Changes to a nanobody against ribonuclease VapC

The target was ribonuclease VapC from Actinomycetota: MIVDASAIVAIVLDAPHSEQLAELVLDATAPKMSAATAVEVSAVLTRRLRPEDQRRVERLLDVWEVELVPFDAEQAAIACTAYRDFGRGSGHPAALNLGDCYSYALADVTGEPLLFAGDDFVHTDVTAAYPG

The starting nanobody, numbered sequentially along its chain, was: QVQLQESGGGLVQPGGSLRLSCAASGDYFYIHNMGWYRQAPGHQRELVAVKSLKGRTKYTESVKGRFTISRDNARKMVYLQMNSLKPEDTAVYYCNAEAFVRIGGLLLLDEYWGQGTQVTVSS

Here is the predicted structure of the unmutated complex.
């Protein structure tokens, strides 16, 4: 199972479905996240959280055993294509931002379902880990 | 949020055995780590044993092979079986839990402690 930044942010900020998303991460055998996505999570939550709460998020990813997968050239090529096809400005209803494309690329390379919050990825060809 | 209640401490002779118990209660989504720390007079509190929700264990070196941590997730209990006790095991033993809780509009891990139970190993 691949974990998008939107899922972690929704869990930590106690957004709708936060508990169901957390349970799916907890119950996953080998949850994975792009190393690039981990930077996005840190950046988003730095604006929202005190420094002590940021360290608790880092601890949370560790205790859930989320593997950080290096972002490589194969994933970069896929992310470029994903941004062109689904990205903001493409006219596609998914309107993916740059960070979404990192998660898309990892889900595509692995063939694993993607855990996300919000509406962007539902318009793509990724398999949803939480159908809503 | 989380309350921890310890039991099972006491006085025992060298080579003897004790079993510590700790019950968790209160408001939380789940408890990730439950375990035991100890503090002898004049020493800092040290890890004894910890067990994660998924069953991973860690022991301090001085208790390996003598102490066994077990966990009943359904009853929200952690146990420490202490065998072959030595005078150096004399300490206050504290239950510890790391729990996923709602705090200030966030869902985060936080740490909780029991009151401690005295274990004395003496001739």
């Amino acid at each position: 199972m691949i974990v998008d930044a939107s899922a972690i942010v929704a869990i930590v900020l106690d957004a709708p479905h936060s508990e169901q998303l957390a349970e799916l991460v907890l119950d996953a055998t080998a949850p994975k996240m792009s190393a690039a996505t981990a930077v996005e999570v840190s950046a988003v939550l730095t604006r929202r959280l005190r420094p002590e709460d940021q360290r608790r998020v880092e601890r949370l990813l560790d205790v859930w055993e989320v593997e950080l997968v290096p972002f490589d050239a194969e994933q970069a090529a896929i992310a470029c294509t994903a941004y062109r096809d689904f990205g903001r400005g493409s006219g596609h209803p998914a309107a993916l931002n740059l960070g979404d494309c990192y998660s898309y690329a990892l889900a595509d390379v692995t063939g694993e379902p993607l855990l996300f919050a919000g509406d962007d990825f539902v318009h793509t060809d990724v398999t949803a880990a939480y159908p809503g | 949020q989380v309350q921890l209640q310890e039991s099972g401490g006491g006085l025992v002779q060298p080579g003897g055995s004790l079993r510590l118990s700790c019950a968790a209660s209160g408001d939380y989504f789940y408890i990730h780590n439950m375990g035991w720390y100890r503090q002898a007079p004049g020493h800092q509190r040290e890890l004894v044993a910890v067990k994660s929700l998924k069953g991973r264990t860690k022991y301090t070196e001085s208790v390996k092979g003598r102490f066994t941590i077990s966990r009943d997730n359904a009853r929200k209990m952690v146990y420490l079986q202490m065998n072959s006790l030595k005078p150096e095991d004399t300490a206050v033993y504290y239950c510890n839990a790391e729990a996923f809780v709602r705090i200030g509009g966030l869902l985060l891990l936080d740490e909780y402690w029991g009151q401690g139970t005295q274990v004395t190993v003496s001739s």

Binding was never measured, and every structure and effect here is a computed prediction.

1. The first mutant had isoleucine in place of Leu108, a CDR3 residue that lay against the target's Asp53 and Arg56. This was predicted to destabilize the complex severely. Isoleucine kept only the Arg56 contact, and the binder's Arg102 lost its salt bridge to target Glu19. Branching nearer the backbone may have fitted this helix poorly and shifted the loop.

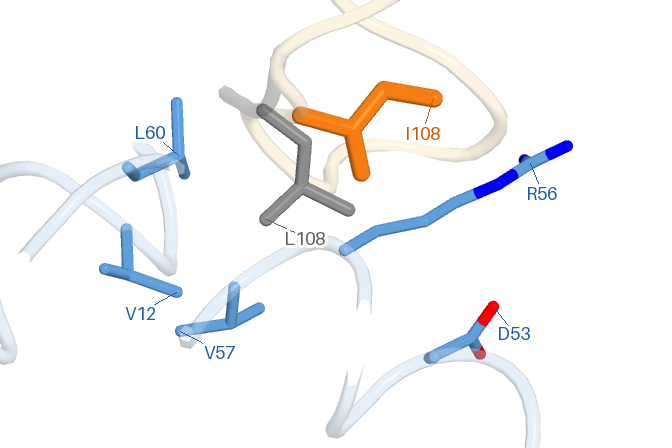
Isoleucine (orange) in place of Leu108 (gray), with target residues including Asp53 and Arg56 in blue. The close-ups each come from a single predicted structure, whose polar contacts are dashed; the description keeps to bonds found in a majority of the models.

2. Next came lysine in place of the binder's own Arg56, in CDR2, which formed a salt bridge with target Glu65. Predicted stability was essentially unchanged. Lysine found no lasting partner, suggesting that this bridge contributed little.

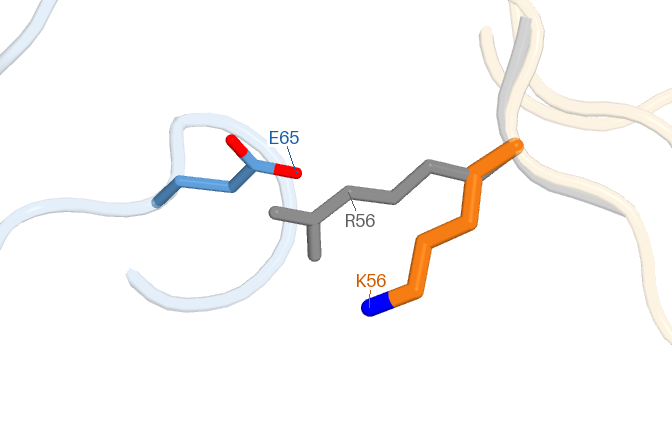
Lysine in place of binder Arg56, near target Glu65.

3. In CDR1, tyrosine went in place of His32, which rested on target Val63. The complex was predicted to be about as stable as before. Tyrosine also touched Val63, so either ring apparently served here.

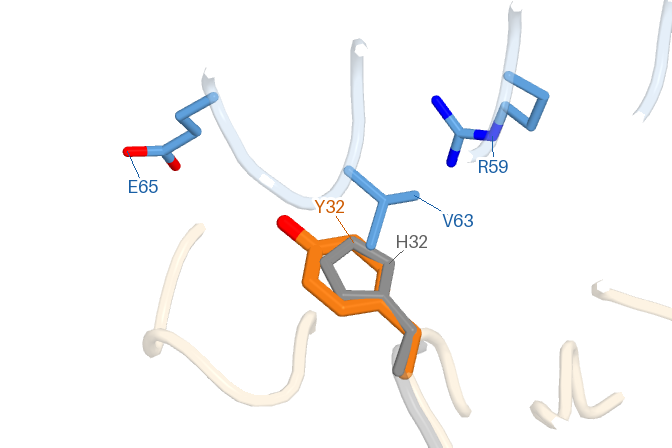
Tyrosine in place of His32, near target Arg59, Val63 and Glu65.

4. The binder's Leu107, in CDR3, touched target Ile11 and shared a backbone hydrogen bond with Val12. Tryptophan in its place made little difference to predicted stability. It kept both interactions, reached target Glu19 and hydrogen-bonded to Asp14. However, CDR2 lost its hold on target Leu26, perhaps offsetting the gains.

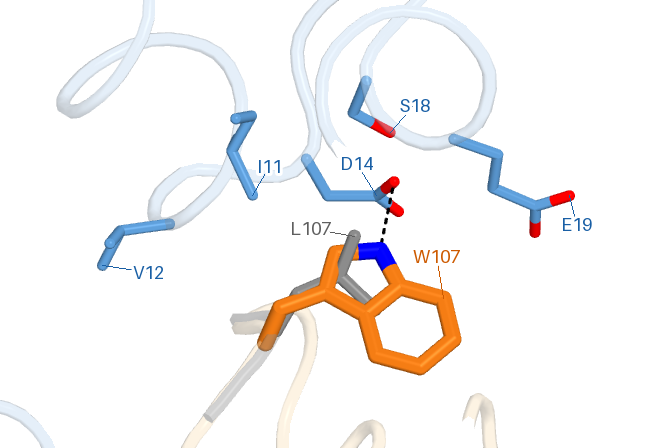
Tryptophan in place of Leu107, near target Ile11, Val12, Asp14 and Glu19.

5. Histidine in place of Leu107 put a polar ring at the same site beside target Ile11 and Val12. It was predicted neither to stabilize nor to destabilize the complex. Histidine added hydrogen bonds to the target's Asp14, Ser18 and Ile11 backbone, but these may only have replaced bonds to water. The backbone link to Val12 persisted.

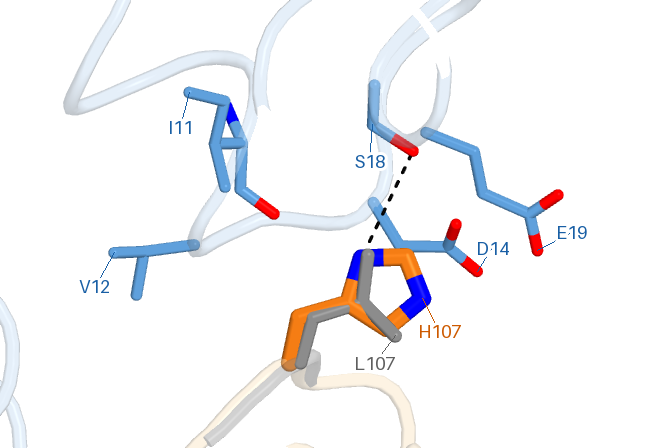
Histidine in place of Leu107, near target Ile11, Val12, Asp14 and Ser18.

6. Arg102 in CDR3 formed salt bridges with the target's Asp14 and Glu19. With lysine in its place, the prediction was a destabilized complex. Lysine held Asp14 but lost Glu19. Positive charge alone was probably insufficient, since arginine's broad guanidinium group can span two carboxylates more readily than a single amine can.

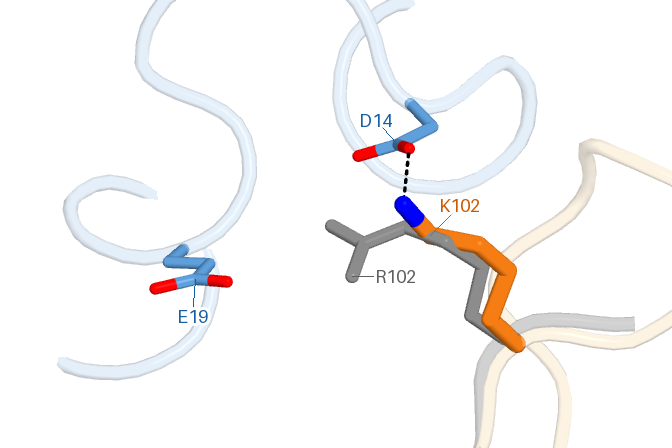
Lysine in place of Arg102, near target Asp14 and Glu19.

7. The next mutant carried leucine in place of Phe29, a CDR1 residue that leaned on target Glu19. The change was predicted to stabilize the complex and entered the parent sequence. Leucine still touched Glu19, while the binder's His32 settled against target Leu26 and Trp64, taking over a hydrogen bond to Trp64 from binder Tyr30. Although some other packing was lost, the smaller side chain may have let CDR1 sit more comfortably.

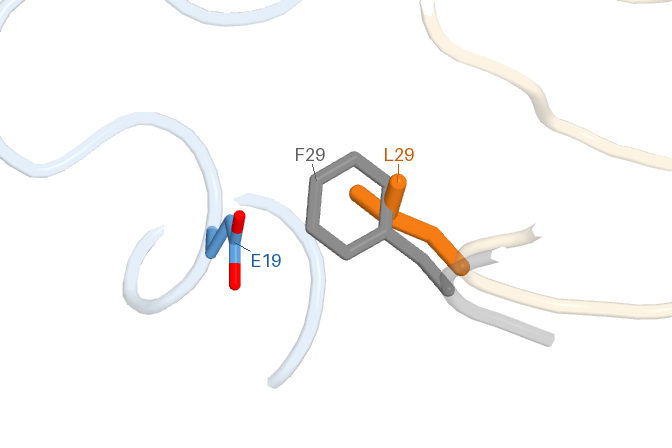
Leucine in place of Phe29, near target Glu19.

8. In this new parent sequence, Ser52 of CDR2 hydrogen-bonded to target Glu65. Glutamate in its place was predicted to destabilize the complex greatly. The hydrogen bond gave way to two neighboring negative charges, making repulsion the likely cause. The binder's His32 also lost its newly acquired contacts.

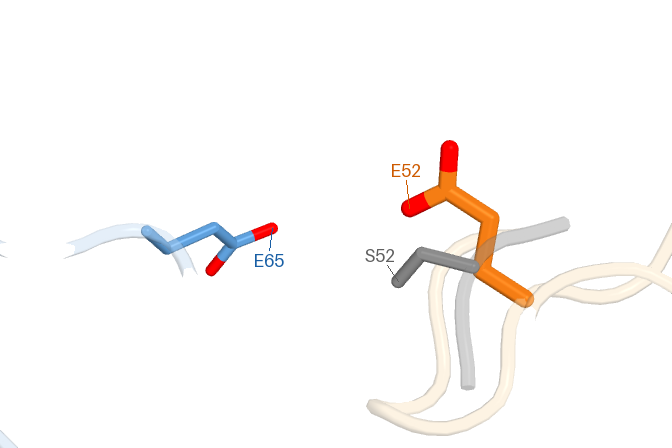
Glutamate in place of Ser52, near target Glu65.

9. Leucine then went in place of Phe100, whose ring in CDR3 nestled against the target's Ile11, Leu60 and Trp64. The prediction was a stabilized complex, and this mutant became the parent sequence. Leucine only grazed Leu60 and Trp64, although the binder's Leu109 regained contact with Leu60. Relief of crowding is possible, but the contacts did not clearly explain the gain.

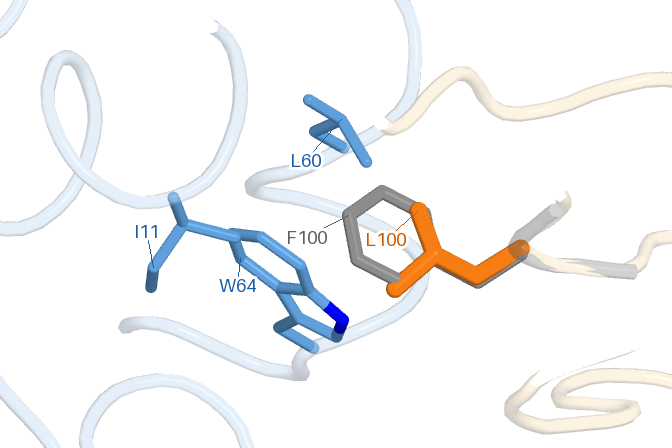
Leucine in place of Phe100, near target Ile11, Leu60 and Trp64.

10. Phenylalanine in place of Tyr28 removed a hydroxyl from a CDR1 residue that had no persistent contact with the target. Predicted stability stayed about level with the parent sequence. Phenylalanine found no partner either, so the hydroxyl probably had little role at the interface.

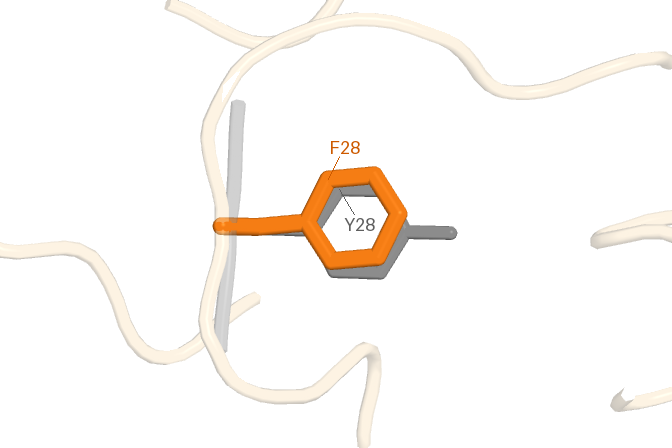
Phenylalanine in place of Tyr28, with no target residue close enough to show.

11. Methionine was tried in place of the binder's Leu107, which now touched target Ile11 and Asp14 while bonding to the Val12 backbone. The predicted effect was neutral. Methionine preserved these interactions and extended to target Ser18 and Glu19. The backbone bond, common to every variant here, plausibly mattered more than the side chain.

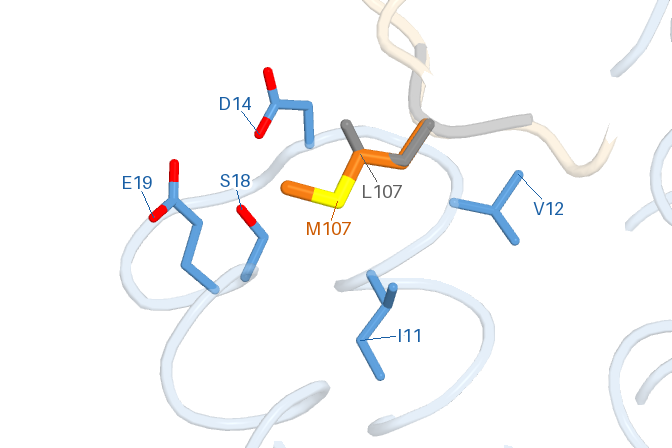
Methionine in place of Leu107, near target Ile11, Val12, Asp14, Ser18 and Glu19.

12. Leu53 in CDR2 made a hydrophobic contact with target Leu26. Threonine in its place was predicted to destabilize the complex. It had no sustained contact with the target, probably being too short and polar to cover that leucine.

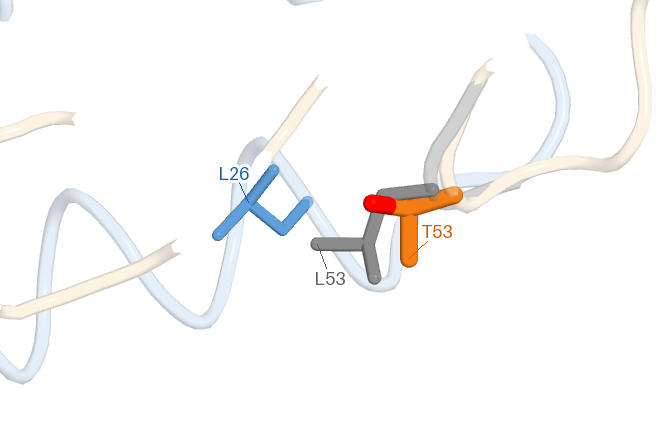
Threonine in place of Leu53, near target Leu26.

13. Another mutant had leucine in place of Asn33, a CDR1 residue that only brushed target Arg59 and Val63. Here the predicted effect was destabilizing. Leucine retained just a faint contact with Arg59, and the binder's Asp110 packed less closely against target Arg56. These small differences left the cause unclear.

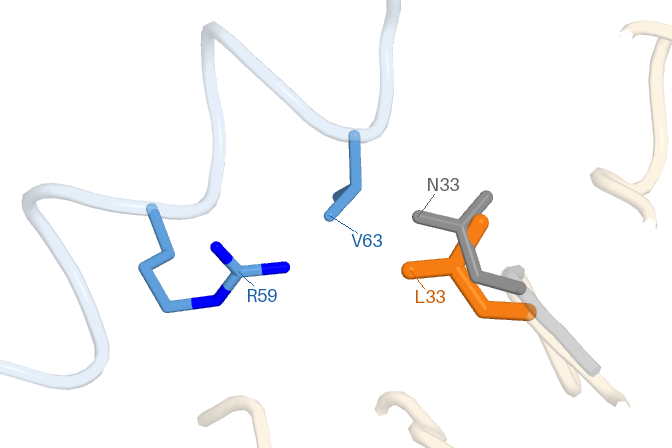
Leucine in place of Asn33, near target Arg59 and Val63.

14. Leu109 in CDR3 lay across the target's Arg59, Leu60 and Val63, with a backbone hydrogen bond to target Arg56. Glycine in its place brought a large predicted destabilization. It merely skimmed Arg56 and Leu60, and the backbone bond was gone. Removing the side chain likely uncovered a hydrophobic patch on the helix and loosened the loop.

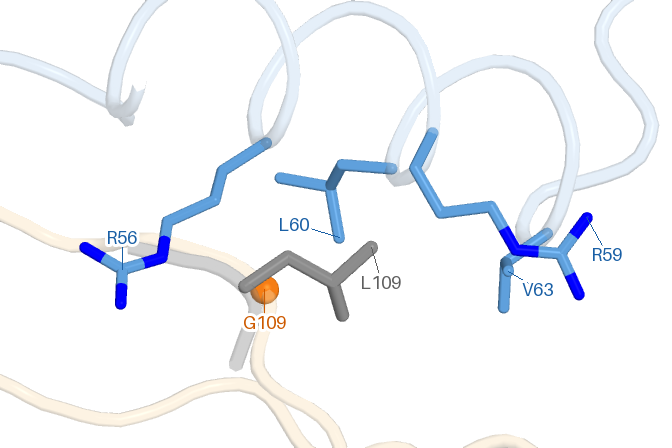
Glycine in place of Leu109, near target Arg56, Arg59, Leu60 and Val63.

15. Aspartate in place of Lys54 reversed the charge of a CDR2 residue that touched target Leu26 and Glu65 and hydrogen-bonded to the Ala28 backbone. This was predicted to destabilize the complex. Aspartate kept none of those contacts, and the binder's Ser52 lost its bond to Glu65. A short, acidic side chain probably lacked the reach and was unwelcome near that glutamate.

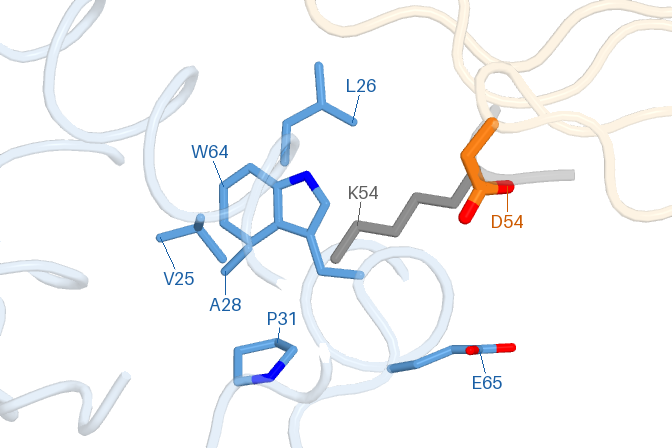
Aspartate in place of Lys54, near target Leu26, Ala28 and Glu65.

16. Phenylalanine went in place of the binder's Arg102, the partner of target Asp14 and Glu19. Relative to the parent sequence, the complex was predicted to be destabilized. The ring rested against Asp14 but could form neither salt bridge, which likely accounted for the loss.

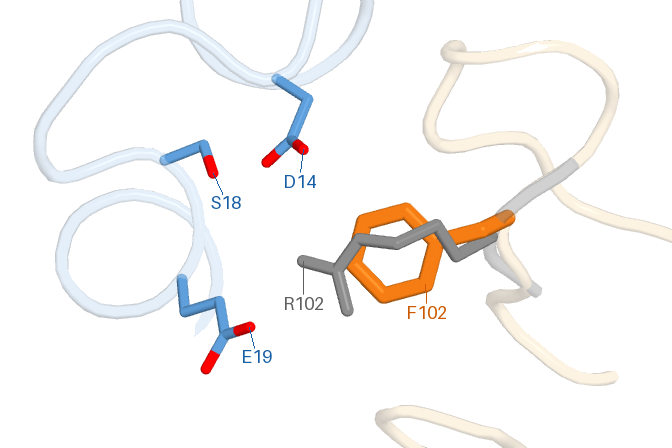
Phenylalanine in place of Arg102, near target Asp14, Ser18 and Glu19.

17. Threonine in place of Arg102 set a small, polar residue where the binder had bridged target Asp14 and Glu19. It too was predicted to destabilize the complex. Threonine made no consistent contact with the target. Every replacement here lost the Glu19 bridge, suggesting that arginine's value lay in engaging both acids.

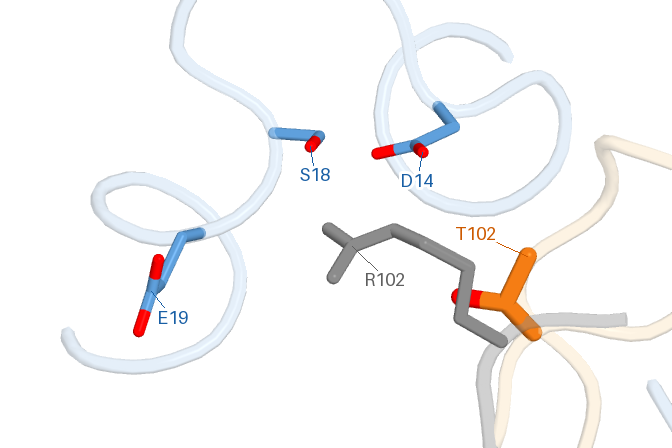
Threonine in place of Arg102, near target Asp14, Ser18 and Glu19.

The best design overall carried leucine in place of both Phe29 and Phe100. Together these changes were predicted to stabilize the complex greatly relative to the start, and the interface was modelled with confidence. Its sequence was: QVQLQESGGGLVQPGGSLRLSCAASGDYLYIHNMGWYRQAPGHQRELVAVKSLKGRTKYTESVKGRFTISRDNARKMVYLQMNSLKPEDTAVYYCNAEALVRIGGLLLLDEYWGQGTQVTVSS

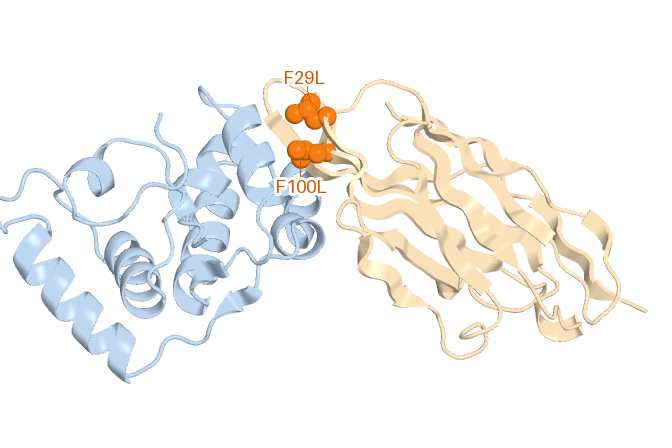
The whole final complex, with the target pale blue, the binder pale orange, and its Leu29 and Leu100 side chains as orange spheres.

So what did this target want from a binder? In CDR3, the predictions favored arginine at 102 to span target Asp14 and Glu19, and leucines at 108 and 109 to cover the helical surface from target Asp53 to Val63. The binder's Glu98 and Asp110 paired with target Arg59 and Arg56, though neither was varied. In CDR2, the predictions favored serine at 52 to hydrogen-bond with target Glu65, a hydrophobic leucine at 53 against target Leu26, and a long, positive lysine at 54 touching both.

Leucine was preferred to phenylalanine at binder positions 29 and 100, while 107 accepted varied side chains with its backbone bond intact, so extra contacts alone did not promise greater predicted stability. The predictions argued against acidic residues near target Glu65 and, in the binder, against leucine at 33, isoleucine at 108, trimming Leu53 or Leu109, and giving up Arg102.